# Reading the interface between a minibinder and IraM, one substitution at a time

The target is the anti-adapter protein IraM from Enterobacteriaceae: MQWNIKNSLVCPVTGTGFSVAASAKNLKLIIWYSGDYFLSIGSVINITQNVVFINGIPGDLQVIHAFPYTENLWSTFSKNIKCPGNQNPMLLICNRRSLCKFTLCPYGARQKRLQ

The starting design is a 70-residue minibinder: SEAVVQEIIEQFRAAMEIHPQVGKTPAQLRRHARRFRRFVFALNPGFSGRTRRRLTRRFGEILREIIAAQ

Predicted complex (target, then binder):
């Protein structure tokens, strides 16, 4: 089954992501996942019986939970999950890298070097 | 409404099928199903007891089908 990623959020405190996944029938879920993965908008996930493909490449995506999608639930997640890149994906420097559990910033922001 | 209930049932099936990398023990699937149901009811506080029982029954049926297919 193929899923198209319509929106995504980085959760730096837990090192996890939240994404809106839409099926071919436009059925939507919110997926919560880990494993130092981030599913950018426009990503295509193809799930088979044995393998998950992320943009055509086999991946070890760790889904923690899948929520029913509603606009209100997604809005609540967007408001409460605090990562500067969620509001500004073009961010070049992140002041909060020391608080982030991701190994590398999903948005490509560099750590501020004021030390 | 009937359309909303049907969408929720389809969302539940899809949610239980999107876990390809999680251990597929019946206990783990039941935990995911229970969490999904809690969110459905929290997001729809106006659902009647009849609707809640219908969804719970339908979720149980789908979960048993998925476990049996493994």
């Amino acid at each position: 089954m193929q899923w198209n990623i319509k929106n995504s959020l980085v959760c730096p405190v837990t090192g996890t992501g939240f994404s809106v996944a839409a099926s071919a029938k436009n059925l939507k879920l919110i997926i919560w996942y880990s494993g130092d993965y981030f599913l950018s908008i426009g990503s295509v996930i193809n799930i088979t019986q044995n393998v998950v493909f992320i943009n055509g490449i086999p991946g070890d995506l760790q889904v923690i939970h899948a929520f029913p999608y509603t606009e209100n639930l997604w809005s609540t997640f967007s408001k409460n999950i605090k990562c500067p890149g969620n509001q500004n994906p073009m961010l070049l420097i992140c002041n909060r890298r020391s608080l982030c559990k991701f190994t590398l910033c999903p948005y490509g922001a560099r750590q501020k070097r004021l030390q | 409404s009937e359309a909303v209930v049907q969408e929720i049932i389809e969302q539940f099936r899809a949610a239980m099928e999107i876990h390809p990398q999680v251990g597929k023990t019946p206990a783990q699937l039941r935990r995911h199903a229970r969490r999904f149901r809690r969110f459905v009811f929290a997001l729809n506080p106006g659902f009647s007891g009849r609707t809640r029982r219908r969804l719970t029954r339908r979720f149980g049926e789908i979960l048993r089908e998925i476990i049996a297919a493994q």

The site on IraM is made mostly of strands. The binder's first helix lies across a hydrophobic patch formed by target Trp3, Leu27, Leu29, Ile47, Val52 and Val63, and binder Gln11 hydrogen-bonds to the backbone of target Lys28. The second helix covers target His65, Phe67 and Pro68 and reaches Leu73, in a helix of IraM.

All structures and effects on binding here are computational judgments from a model, and none is measured. Each trial makes one substitution in the parent, meaning the best design up to that point.

## Trial 1: A14L

It seems from the prediction that the A14L variant binds IraM far less strongly than the parent. Ala14, in the binder's first helix, rests against target Trp3. With leucine there, the model cannot place the binder reliably, so there are no new contacts to read. A likely explanation is that the space beside the indole ring fits a methyl group but not a bulky branched chain. Ala14 stays.

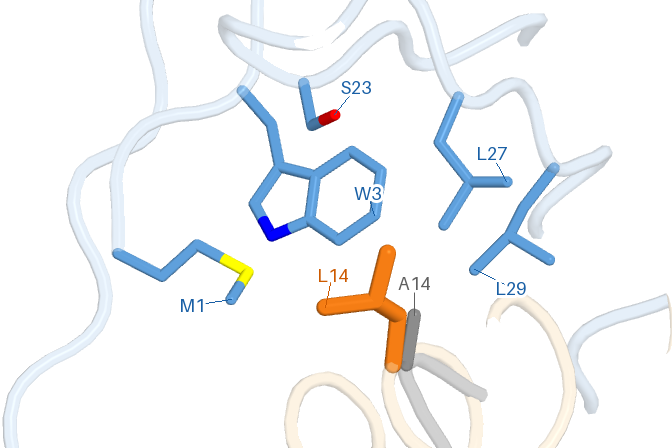
A14L laid onto the parent's pose near target Trp3, Leu27 and Leu29, with the old side chain gray, the new one orange and target residues blue. Dashes in these pictures mark polar contacts in a single prediction; the discussion ignores those that don't recur across predictions.

## Trial 2: F39T

Owing to F39T, the complex is predicted to strengthen greatly. Phe39, in the binder's second helix, lies against target Phe67 and Pro68. Threonine keeps only the Pro68 contact, while binder His32 gains a hydrogen bond to target His65. Perhaps the rigid phenyl ring holds the helix in an awkward position, and removing it lets the helix settle. Touching more of the target need not mean fitting it better. F39T is carried forward.

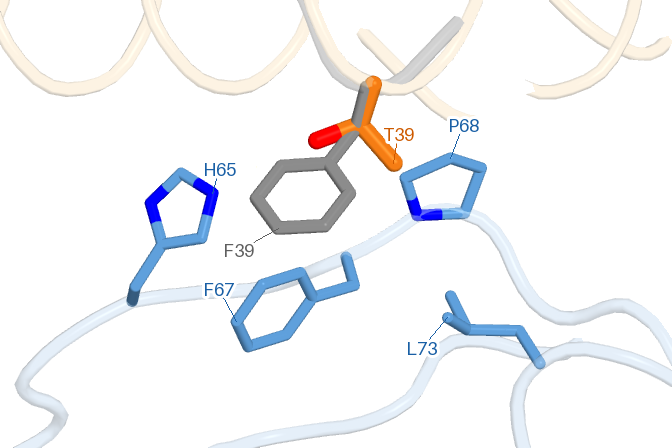
F39T beside target His65, Phe67, Pro68 and Leu73.

## Trial 3: E10F

The E10F form of the binder is expected to grip IraM much less tightly. Binder Glu10, in the first helix, leans on target Leu27, and the variant has no dependable modelled pose. Phenylalanine next to leucine is reasonable chemistry, so the trouble may be shape: a broad ring cannot bend aside as glutamate can. The parent is unchanged.

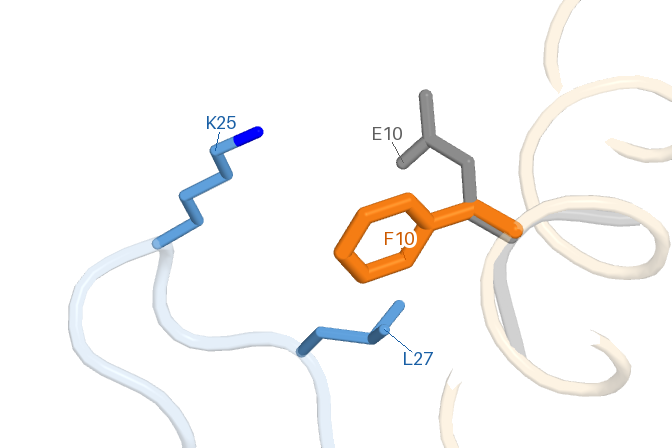
E10F laid onto the parent's pose, with target Lys25 and Leu27.

## Trial 4: I18V

I18V is flagged in the prediction as probably far looser than the parent. Ile18, in the binder's first helix, bridges target Trp3 and Ile47, and with valine the model finds no convincing way to dock the binder. Valine is just one carbon smaller, which suggests that the full reach of isoleucine is needed to fill this hydrophobic space. Ile18 stays.

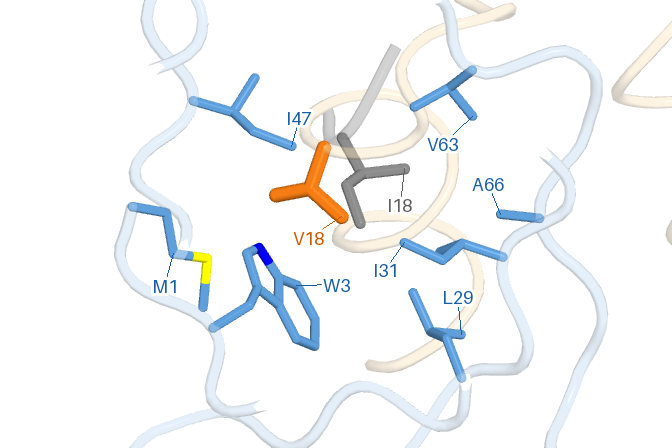
I18V laid onto the parent's pose among target residues including Trp3, Ile31, Ile47 and Val63.

## Trial 5: L43E

The model says L43E strengthens the interface with IraM. Leu43, in the binder's second helix, contacts only target Leu73. Glutamate keeps that contact, adds one with target Thr70, and hydrogen-bonds to both Thr70 and Asn72. This end of the site is partly polar, so the gain plausibly comes from a carboxylate that accepts hydrogen bonds on a stem that can still meet leucine. Binder His32 also settles against target His65. L43E joins F39T in the parent.

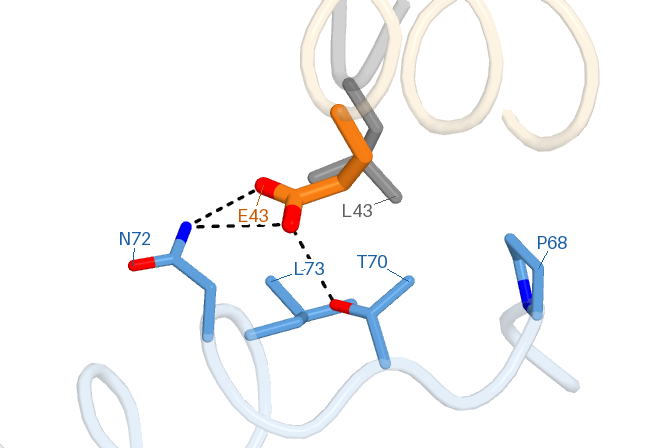
L43E with target Pro68, Thr70, Asn72 and Leu73.

## Trial 6: E7N

Seemingly, the E7N variant's predicted affinity is about the same as the parent's. Glu7, early in the binder's first helix, only grazes target Leu27. Asparagine makes a hydrogen bond to the backbone of target Asn26, but binder Glu10 loses touch with target Leu27, and binder Gln11 with target Pro68. The gain and the losses may cancel. E7N is not kept.

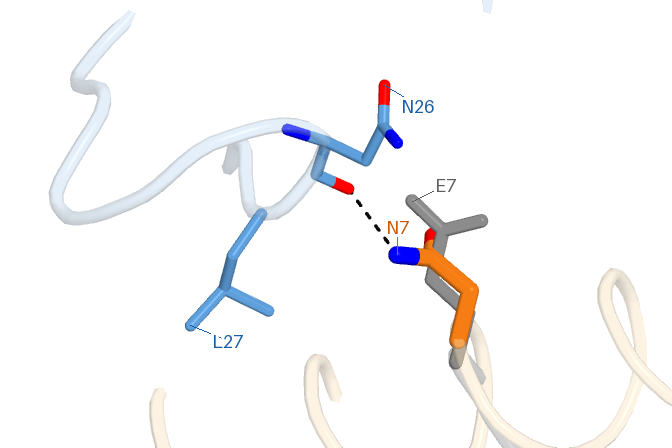
E7N next to target Asn26 and Leu27.

## Trial 7: Q11I

It seems that the Q11I variant, as modelled, binds much less strongly than the parent. Gln11, in the binder's first helix, fits against target Leu27, Leu29 and Pro68 while hydrogen-bonding to the backbone of Lys28. The variant yields no trustworthy pose. An isoleucine side chain cannot make that bond, so it may leave a polar backbone group covered but unpaired, and its branched shape may also fit poorly. Gln11 stays.

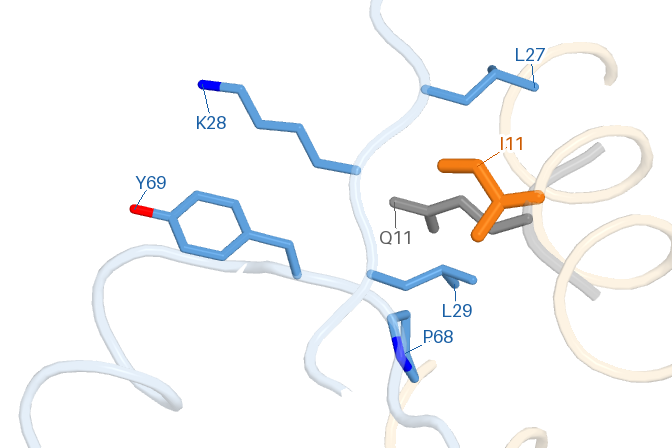
Q11I among target Leu27, Lys28, Leu29, Pro68 and Tyr69.

## Trial 8: Q21G

With Q21G, the complex is predicted to hold together about as before. In the parent, Gln21 sits near the end of the first helix and touches target Ile47 and Gln49. Glycine retains only a faint contact with Gln49. Since the whole side chain can go at no evident cost, its contacts probably contribute little. The parent keeps Gln21.

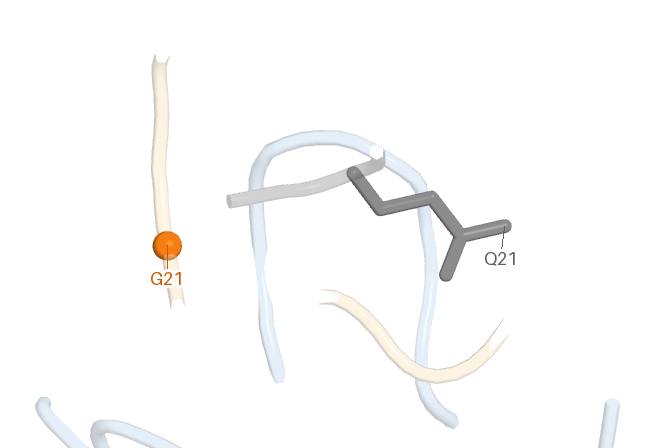
Q21G with the parent laid onto the new pose, and no target residue near enough to draw.

## Trial 9: E10L

The E10L form is computed to grip IraM about as tightly as the parent. Leucine at binder position 10 meets target Leu27, just as glutamate does. Read alongside E10F, this suggests that the negative charge is dispensable and a hydrophobic residue is acceptable, leaving the size or rigidity of the ring as the likely problem with phenylalanine. Glu10 is retained.

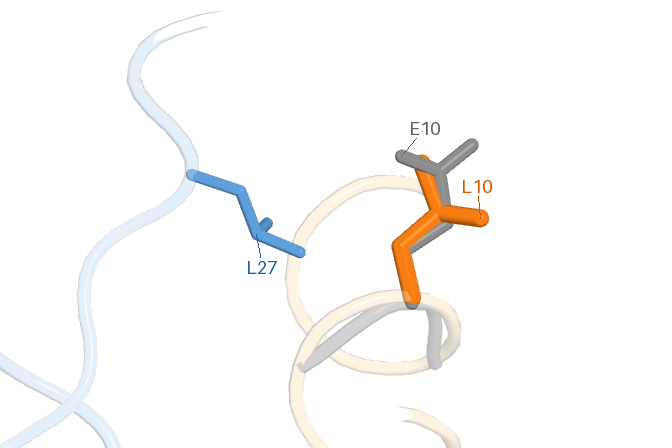
E10L beside target Leu27.

## Trial 10: H19F

H19F is flagged as probably indistinguishable from the parent in predicted binding. His19, in the binder's first helix, touches target Val63 in the starting design but lies against target His65 in the current parent. Phenylalanine keeps the His65 contact and adds target Ala66. One flat ring apparently stands in for another, and the added contact brings no clear benefit. His19 stays.

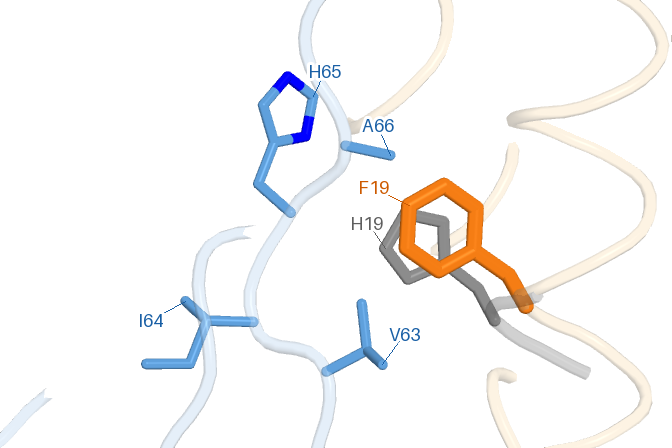
H19F with target Val63, Ile64, His65 and Ala66.

## Trial 11: H32A

The model says H32A leaves the interface about as strong as it was. His32, in the binder's second helix, both rests on target His65 and hydrogen-bonds to it, whereas alanine hardly reaches it. Meanwhile Lys24, in the binder's loop, gains a hydrogen bond to the backbone of target Ile64, which may compensate. The result also cautions against crediting the whole F39T gain to the His32 bond. H32A is not carried forward.

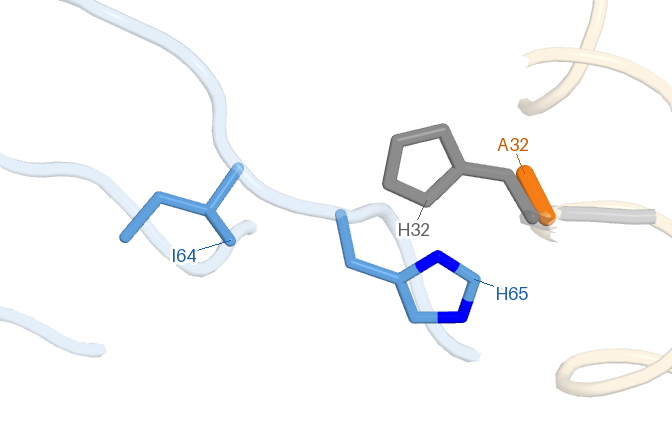
H32A near target Ile64 and His65.

## Trial 12: Q21A

Seemingly, the computed affinity of the Q21A variant roughly matches the parent's. The contacts of binder Gln21 with target Ile47 and Gln49 give way to light brushes with Ile47, Thr48 and Gln49. Alanine favors a helix much more than glycine does, yet the two fare alike, so neither helix propensity nor side-chain contact appears decisive here. The parent is unchanged.

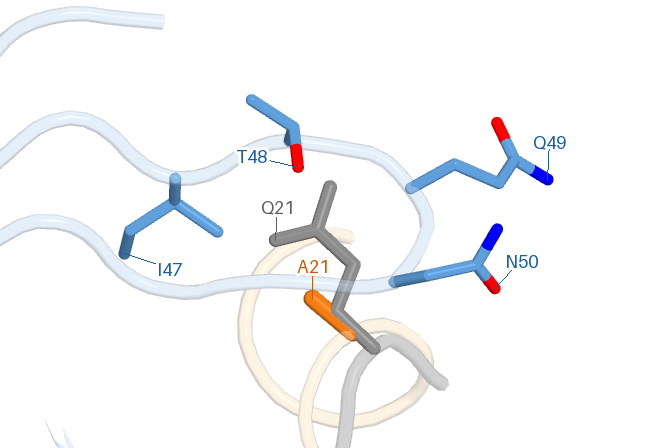
Q21A alongside target Ile47, Thr48, Gln49 and Asn50.

## Trial 13: E7F

It seems from the model that the E7F variant binds far less strongly than the parent. Phenylalanine at binder position 7 makes full contact with target Leu27, which glutamate only skims. However, binder Gln11, one helical turn away, loses its packing against target Leu27, Leu29 and Pro68. The ring probably wins its contact by displacing a more valuable neighbor, which is a good reason to look beyond the substituted residue. Glu7 stays.

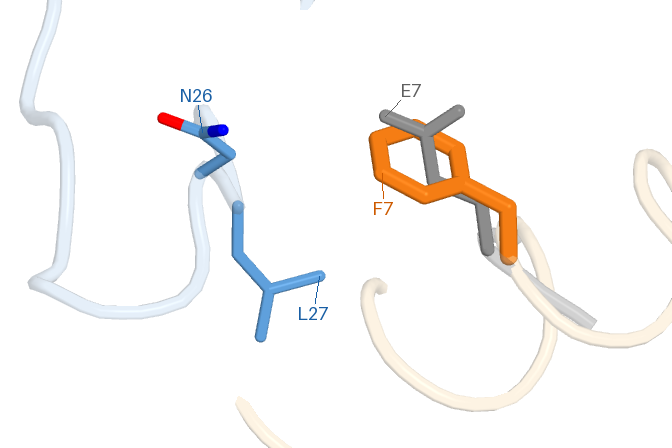
E7F next to target Asn26 and Leu27.

## Trial 14: F36M

Owing to F36M, the complex is expected to weaken sharply. Phe36, in the binder's second helix, sits against target Phe67 and Pro68, and the methionine variant cannot be positioned with any certainty. Aromatic rings pack well on other rings, including proline's. Methionine is hydrophobic too, but its flexible chain presumably cannot replace that flat surface. Phe36 stays.

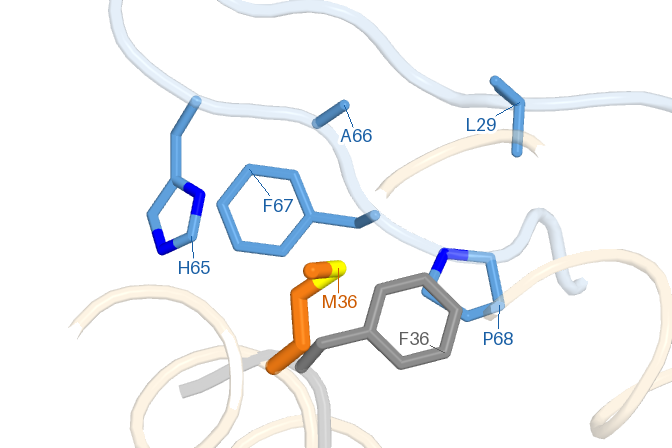
F36M among target Leu29, His65, Ala66, Phe67 and Pro68.

## Trial 15: T39E

The T39E form is predicted to grip IraM about as tightly as the parent. Binder Thr39 touches only target Pro68, while glutamate reaches His65, Phe67 and Pro68 and hydrogen-bonds to His65. The cost of stripping water from a charged group may offset those additions. With two quite different polar residues faring alike, the earlier gain here looks mainly due to removing phenylalanine. Thr39 is retained.

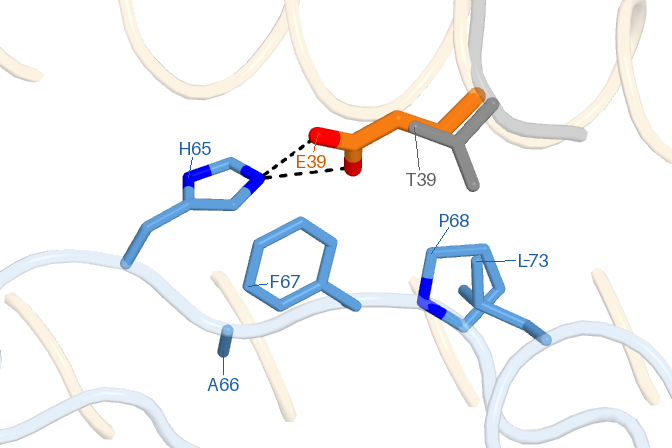
T39E with target His65, Ala66, Phe67, Pro68 and Leu73.

## Trial 16: E43W

E43W is flagged by the model as probably much looser than the parent. Tryptophan at binder position 43 lies against target Asn72 and Leu73 but lacks glutamate's hydrogen bonds to Thr70 and Asn72. Binder His32 also loses its packing against target His65. Both leucine and tryptophan trail glutamate, which supports the idea that this spot rewards hydrogen bonding over hydrophobic bulk. Glu43 stays.

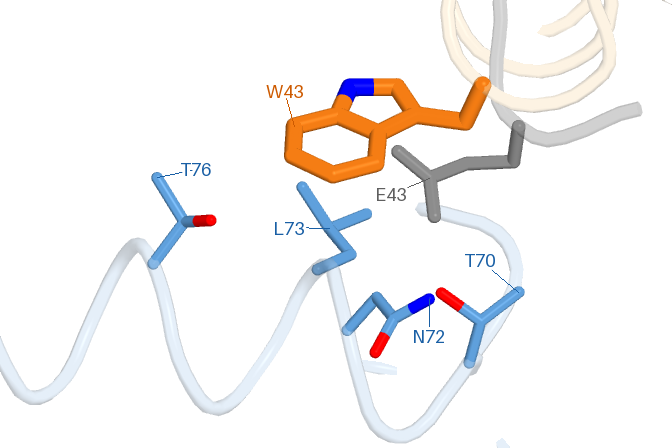
E43W beside target Thr70, Asn72, Leu73 and Thr76.

## Trial 17: P20S

The model says P20S strengthens the interface. Binder Pro20 touches target Ile47 and Val52 in the starting design, but it has no consistent contact in the current parent, and neither does serine. The changes appear elsewhere on the first helix: binder Gln11 gains a hydrogen bond to the backbone of target Tyr69, and binder His19 gains one to the backbone of target Ala66. Proline lacks an amide hydrogen and distorts helices, so replacing it may let these residues line up better. P20S is carried forward.

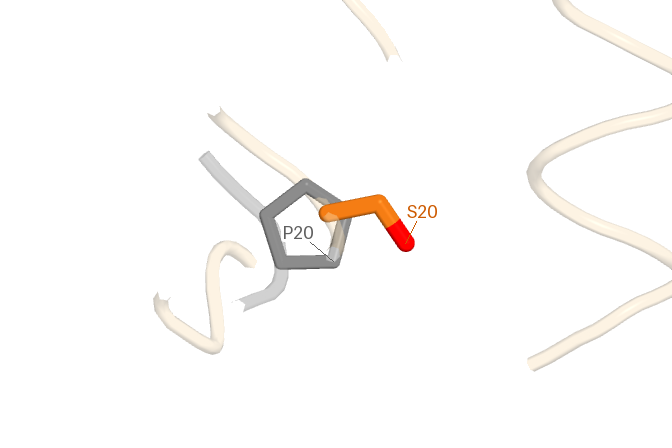
P20S, with no target residue close enough to be drawn.

## Trial 18: V22K

Seemingly, the V22K variant's predicted affinity is about level with the parent's. Val22, at the end of the binder's first helix, contacts target Val63. Lysine's long chain keeps that contact, adds target Val52 and hydrogen-bonds to the backbone of target Leu61. Binder Ala15, however, loses its contact with target Ala66, so this may be an even trade. Val22 stays.

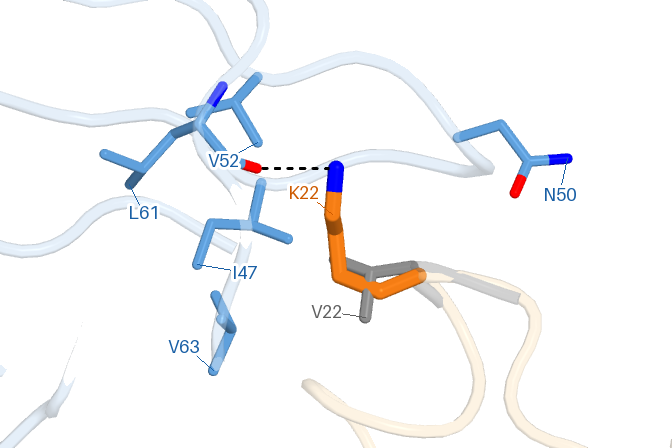
V22K among target Ile47, Asn50, Val52, Leu61 and Val63.

## The design with P20S, F39T and L43E

The best design overall carries P20S, F39T and L43E, and is predicted to bind far more strongly than the starting design.

Its sequence is: SEAVVQEIIEQFRAAMEIHSQVGKTPAQLRRHARRFRRTVFAENPGFSGRTRRRLTRRFGEILREIIAAQ

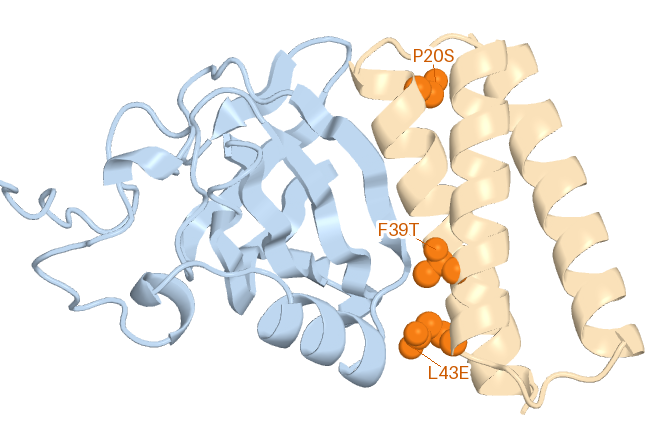
The whole final complex, with IraM pale blue, the binder pale orange and the side chains that differ from the start as orange spheres.

## What IraM wants from a binder

The predictions favor a closely fitted core at binder positions 11, 14, 18 and 36. That means a glutamine at 11 to bond with the target backbone amid hydrophobic neighbors, a small alanine at 14 against target Trp3, an isoleucine at 18 spanning target Trp3 and Ile47, and an aromatic ring at 36 on target Phe67 and Pro68. Each is tested with only one alternative, but even the conservative I18V and F36M carry large predicted losses.

Around that core, the model prefers threonine or glutamate to phenylalanine at binder position 39, a glutamate at 43 that hydrogen-bonds to target Thr70 and Asn72, and serine over proline at 20. Binder positions 19, 21, 22 and 32 tolerate the substitutions tried, as do 7 with asparagine and 10 with leucine, although position 19 is tested only before P20S gives its histidine a hydrogen bond.

Above all, the predictions argue against adding bulk simply because a hydrophobic target residue is nearby. Leucine at binder position 14, phenylalanine at 7, 10 or 39, and tryptophan at 43 all fare much worse than smaller side chains in the same places.